# Antibody mutations against a LuxR family regulator

The target is a LuxR family bacterial regulatory protein from Bacteroidaceae, possibly a single domain of it.

Target sequence: MQSKDIPTKREQDVLQAVAKGLNTHEIAHLLGISENTVETFRKKLLSKFGAKNAIDLVVKAVSQGWVSVQ

Starting antibody Fv: VH: QVQLQESGGDLVKPGGSLRLSCAASGFSISSKPMNWVRQAPGKGLEWLSSIDAKIGLINYADSVKGRFTISRDNAKNSLYLQMNSLRAEDTAVYYCARASDDITSLYALAYWGQGTLVTVSS VL: QSALTQPPSASGSPGQSVTISCTGTSSDVRGLIDVSWYQQHPGKAPKLMIYEESKRPSGVPDRFSGSKSGNTASLTVSGLQAEDEADYFCSSSADLMVIVFGGGTKLTVL

This is the structural model for those sequences.
């Protein structure tokens, strides 16, 4: 993964939240940001991981070590 | 002024139970994530648990998972730690802590109570 | 990050600068995220000195500074004073709403 393709710290928080099954409203509340901003981060994450949807994103993130299975 | 005050530390025998309380003032306990952190005598800090006030996201350190339960009572503006199956290694000062006012800083613990001592000994 | 390593001790004379390191494991692809530093005097609760790698809370003197490079964060205390003698702990995000602390560094002012 190139330097520009590495998730930022806020994107990593969003990634972890998606992996825990939180919806956009819950993520926005937890992180203190708007739902539109959460959706922007979700789109950036899909692009950075080359994922077509949230399930694909989580699978790729787990396989690459960004998310731990617990 | 944001203030946190722990209570409930005591001497207990191994296998016993204890409930710690943390009274919050100057803010609503439902407005920020809350944390428990402990420090064994002469040792470093160990993060134990967190709870988000509104969506109820709860986390535990592996060392206490299954034995300790974090909870809150919004009406009393208080945080709790129920500790069961206590062991000698649980002997520590227990702190409650709240995240910084900076909305971007979920992991910076800006406000701490004075701590309450739990001693687990035969 | 799943574990953070700090030197167990550091020392300096009054007026000097001291840097304390905090290193994450290289196998953790997430790296150091949201690094904070805490000062703790004996018998007292920890005090937040630095957060988000380099930000100072209100009331913390600017002689305390933080930085991060690669998988290592650093706390630098310049113009060292006797009151700076304390334990210093780093922390990082380990997971969403999960924090890990370093083992601590005892700073001695000679």

The heavy chain (HC) and light chain (LC) are each numbered sequentially. Every structure and change in binding here is computed, not measured.

The Fv sits on a mostly helical surface. CDR-H2 covers target L22, E26, H29 and L30, and HC Y107 hydrogen-bonds to target D13. LC L96 lies among target D13, Q16, A17, K20 and L30, while LC D34 and E52 form salt bridges with target K9. Each design is compared with the best so far, called the reference.

## HC K54->D + LC E52->Y + LC D95->R

If we make these mutations, do we lose affinity?

Prediction: Yes, it falls sharply, and no reliable pose emerges. HC K54 lay against target H29, LC E52 paired with target K9, and LC D95 grazed target Q16 and K20. Losing a salt bridge and putting arginine near lysine could both hurt, but neither is tested alone.

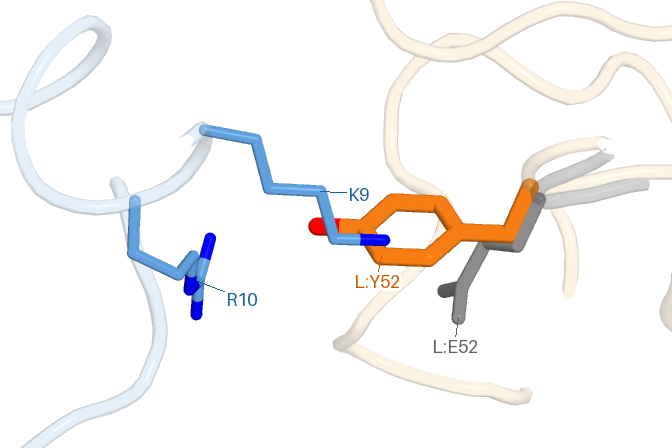
LC E52->Y overlaid on the earlier pose near target K9 and R10, with the old side chain gray, the new orange and target residues blue. Throughout, dashed lines are the polar contacts of just the one model drawn; some don't hold up in repeat predictions, and the text doesn't count them.

## HC D52->Y + HC K54->T + LC I33->S

Is binding gained or reduced with this combination?

Prediction: Neither; it is about the same. HC Y52 keeps aspartate's contact with target L30 and adds packing and a hydrogen bond to target H29, which HC T54 still touches. LC position 33 stays peripheral. Gains may be offset elsewhere, as the bonds from HC Y107 to target D13 and LC E52 to target K9 disappear.

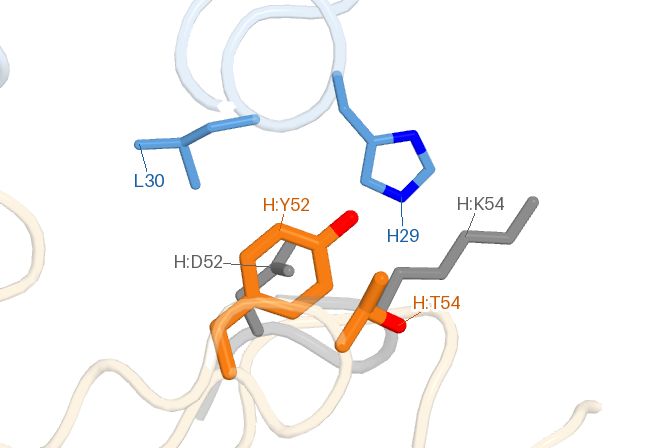
HC D52->Y + HC K54->T beside target H29 and L30.

## LC I33->L

Would this mutation tighten or loosen the grip?

Prediction: Neither, likely. Isoleucine only brushes target K9 and Q12, and leucine only Q12, so reshaping this side chain probably matters little.

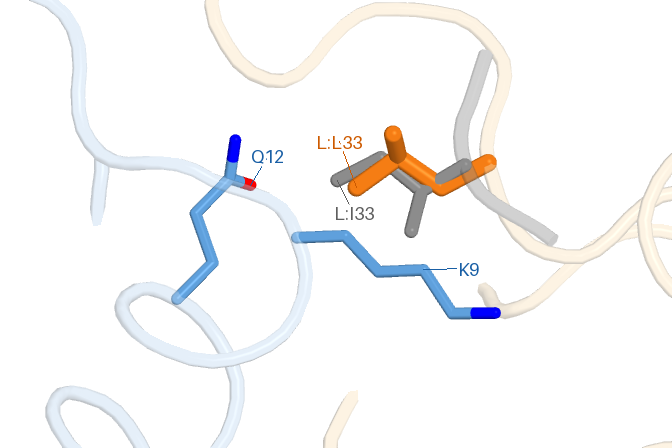
LC I33->L near target K9 and Q12.

## LC L96->G

If we make LC L96->G, do we lose affinity?

Prediction: Yes, heavily, with no dependable pose. This CDR-L3 leucine fills the space between target D13, Q16, A17, K20 and L30. Glycine has no side chain and presumably leaves it empty.

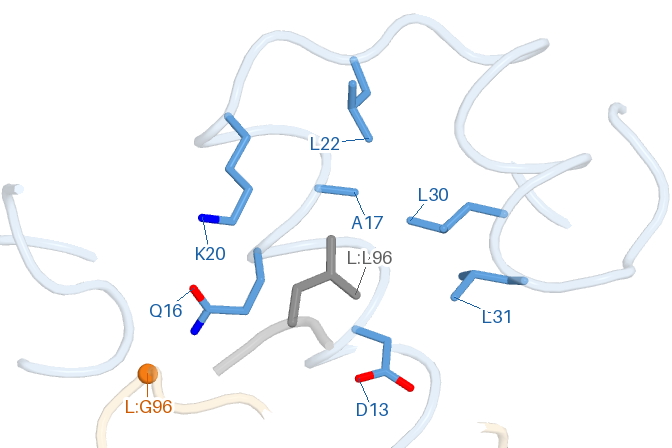
LC L96->G overlaid on the earlier pose, with target D13, Q16, A17, K20 and L30.

## HC T104->G

Is binding gained or reduced with HC T104->G?

Prediction: Gained, and this becomes the reference. In CDR-H3, threonine grazed target R10, while glycine makes no steady contact here. Threonine may have suited the loop poorly, but the contacts do not explain the gain.

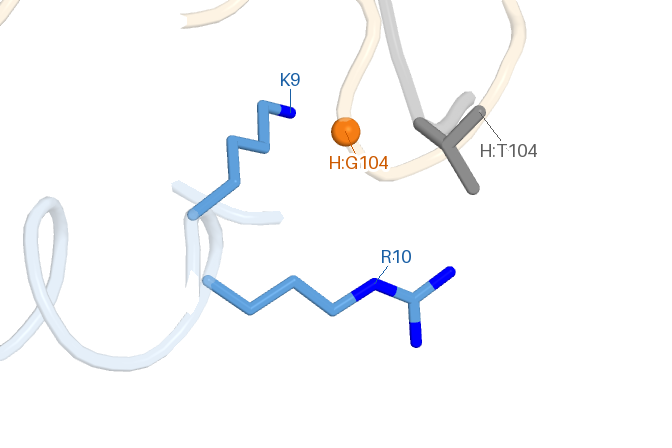
HC T104->G near target K9 and R10.

## HC D52->I

Would isoleucine here tighten or loosen the grip?

Prediction: Loosen it greatly, leaving no trustworthy pose. Aspartate rests on target L30, so a hydrophobic replacement looks reasonable. Yet isoleucine branches near the backbone and lacks a polar tip, unlike both aspartate and the tyrosine tolerated earlier in combination. Either difference might matter.

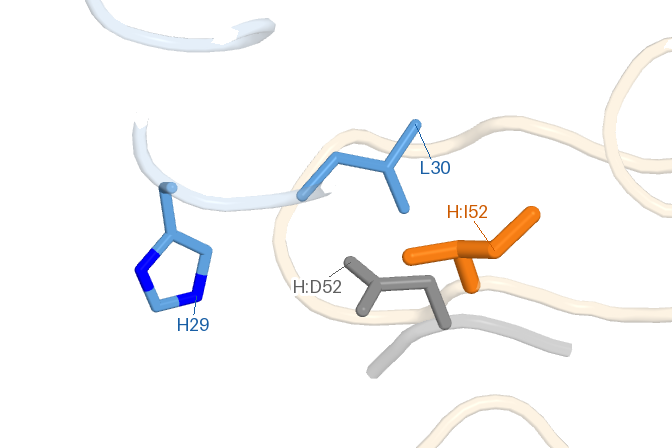
HC D52->I beside target H29 and L30.

## HC M34->I

If we make HC M34->I, do we lose affinity?

Prediction: No, we gain it, and the reference now carries HC G104 and I34. Neither residue at this CDR-H1 position steadily touches the target, and HC I55 and Y107 even lose some packing. The benefit may be indirect, through support of the loops.

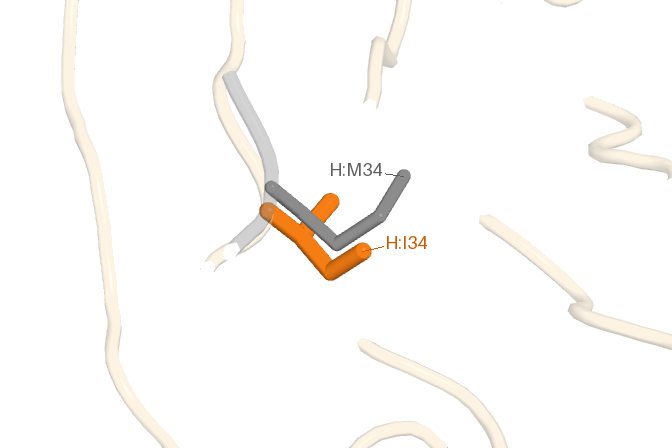
HC M34->I, with no target residue close enough to draw.

## HC S31->R + HC L106->P + LC R30->G

Is binding gained or reduced with these mutations?

Prediction: Greatly reduced. HC L106 packed against target L30 and L31, but proline keeps only L31. LC G30 gives up arginine's contact with target W66, while HC position 31 still just skims target H29. Lost packing at separate patches is a plausible cause, though the blame cannot be divided.

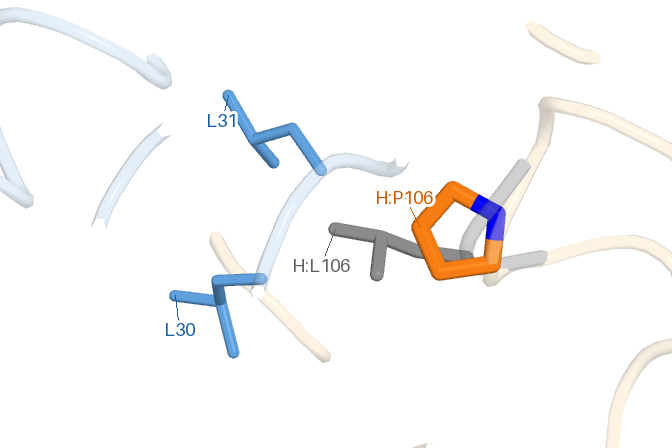
HC L106->P beside target L30 and L31, with the old binder overlaid on the new pose.

## HC D102->G

Would HC D102->G tighten or loosen the grip?

Prediction: Neither, likely, so the reference stays. Neither residue holds a steady target contact, suggesting that this CDR-H3 charge is dispensable.

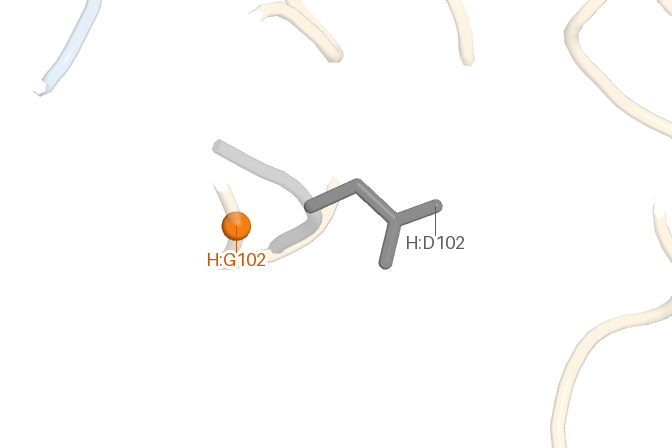
HC D102->G, with no target residue in drawing range.

## LC V29->D

If we make LC V29->D, do we lose affinity?

Prediction: Yes, affinity falls. This CDR-L1 valine nestles against target G65 and W66, and aspartate loses that contact. A charged group probably prefers water to this uncharged patch.

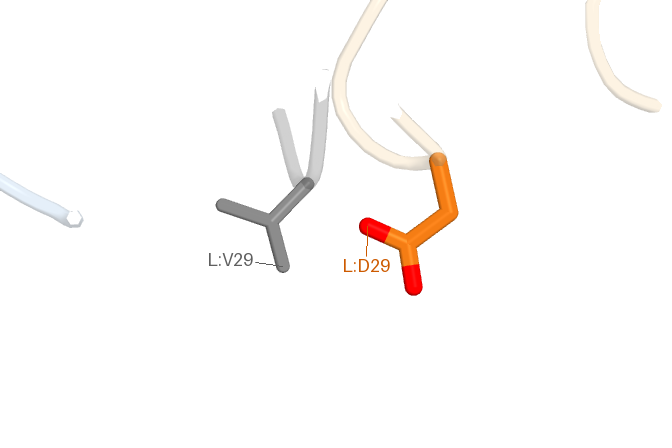
LC V29->D, with the old binder overlaid on the new pose and no target residue close enough to draw.

## HC S30->I + HC D102->G + LC D34->W

Is binding gained or reduced with this set?

Prediction: Gained, and all three mutations join the reference. LC D34 placed a negative charge near target D13. Tryptophan removes that clash, packs along target K9 and R10, and hydrogen-bonds to D13 and the K9 backbone. HC position 30 still barely reaches target H29, and HC D102->G was neutral alone. Tryptophan is the likeliest contributor, though it is not tested separately.

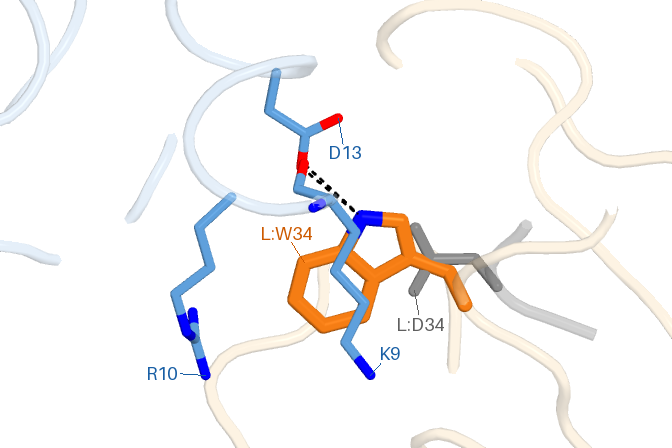
LC D34->W with target K9, R10 and D13.

## HC D52->S + HC L57->W + LC E52->Y

Would these mutations tighten or loosen the grip?

Prediction: Loosen it considerably. In the current reference, HC D52 hydrogen-bonds to target H29 and packs on H29 and L30; the shorter serine only grazes L30. LC Y52 still touches target K9 but forfeits glutamate's salt bridges to K9 and R10. HC W57 meets target K20, as leucine did. The lost polar bonds may explain the drop, with no single mutation singled out.

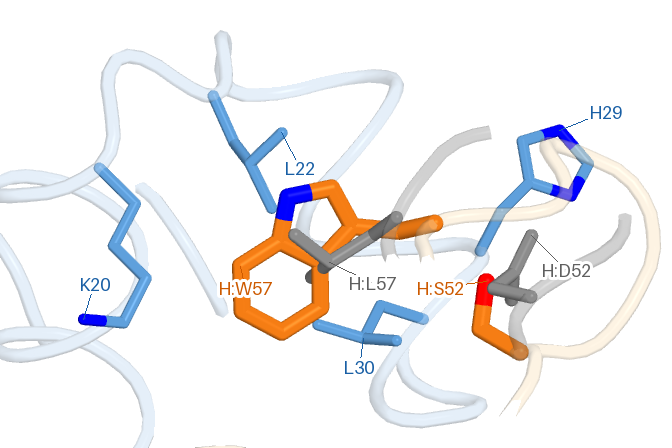
HC L57->W + HC D52->S with target K20, L22, H29 and L30.

## LC L96->K

If we make LC L96->K, do we lose affinity?

Prediction: Yes, severely, and no convincing pose remains. Lysine might seem a partner for target D13, but it would bring charge to where leucine meets target A17, L30 and the positive K20. Together with the glycine result, this suggests the site needs nonpolar bulk.

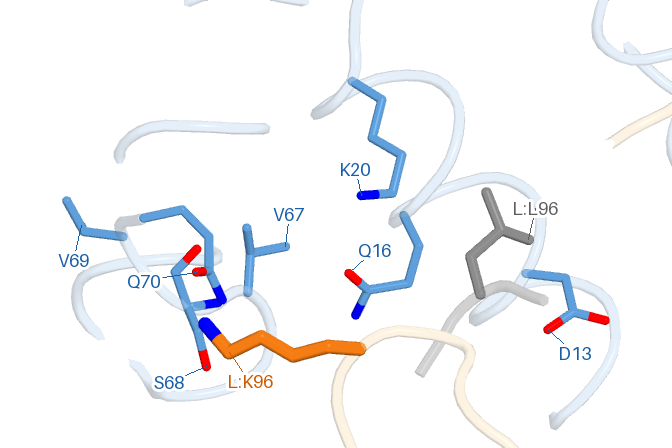
LC L96->K overlaid on the earlier pose, near target D13, Q16 and K20.

## HC G104->P

Is binding gained or reduced with HC G104->P?

Prediction: Neither; it is essentially unchanged, and glycine stays. The glycine backbone now hydrogen-bonds to target R10, whereas proline only brushes target R10 and L31. Apparently neither that bond nor glycine's flexibility is essential.

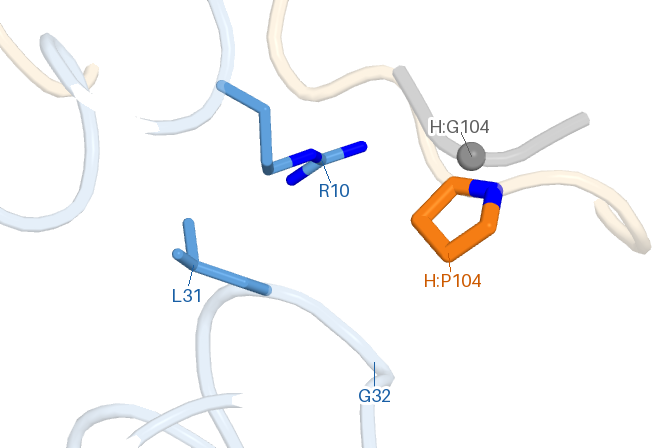
HC G104->P near target R10, L31 and G32.

## HC G104->S

Would HC G104->S tighten or loosen the grip?

Prediction: Neither, likely. Serine keeps the backbone bond to target R10 and adds one from its side chain. An extra hydrogen bond may merely replace one with water.

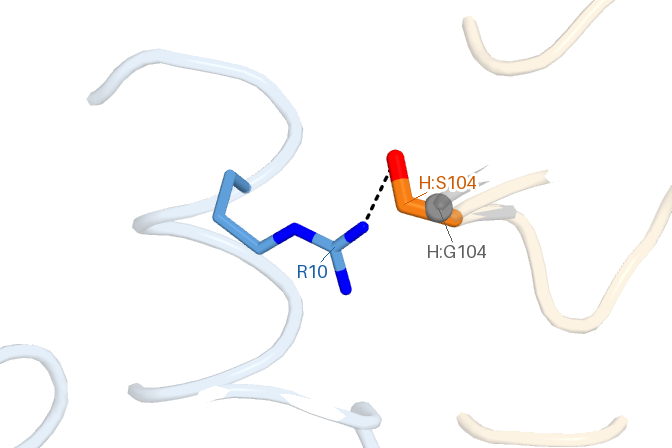
HC G104->S beside target R10.

## What this target wants from a binder

The best design carries HC S30->I + HC M34->I + HC D102->G + HC T104->G + LC D34->W. It is predicted to bind far better than the start, with a confidently modelled interface.

Final sequence: VH: QVQLQESGGDLVKPGGSLRLSCAASGFSIISKPINWVRQAPGKGLEWLSSIDAKIGLINYADSVKGRFTISRDNAKNSLYLQMNSLRAEDTAVYYCARASDGIGSLYALAYWGQGTLVTVSS VL: QSALTQPPSASGSPGQSVTISCTGTSSDVRGLIWVSWYQQHPGKAPKLMIYEESKRPSGVPDRFSGSKSGNTASLTVSGLQAEDEADYFCSSSADLMVIVFGGGTKLTVL

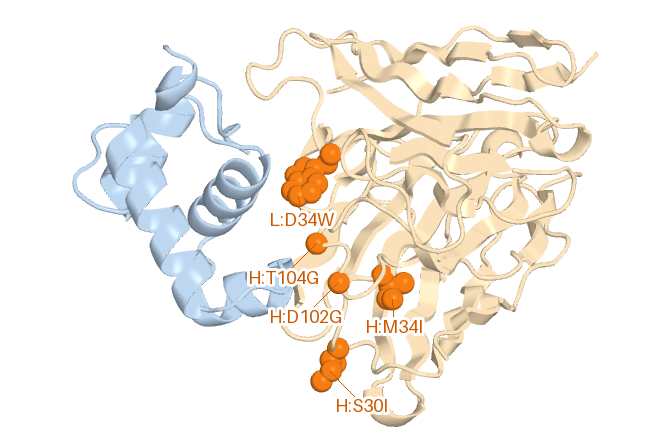
The final complex, with the target pale blue, the binder pale orange and side chains changed from the start as orange spheres.

The predictions favor nonpolar side chains at LC L96, between target A17, K20 and L30, and at LC V29, against target G65 and W66. Less directly, they favor keeping HC L106 on target L30 and L31, and LC R30 on target W66.

The charged patch appears to suit glutamate at LC 52, facing target K9 and R10, and tryptophan at LC 34, which joins HC Y107 in bonding to target D13. HC 52 seems to want a polar group that reaches target H29. Away from the contacts, isoleucine is favored over methionine at HC 34, while HC 104 accepts glycine, serine or proline.

The predictions argue against glycine or lysine at LC 96, aspartate at LC 29, isoleucine at HC 52 and threonine at HC 104, and more tentatively against an acid close to target D13.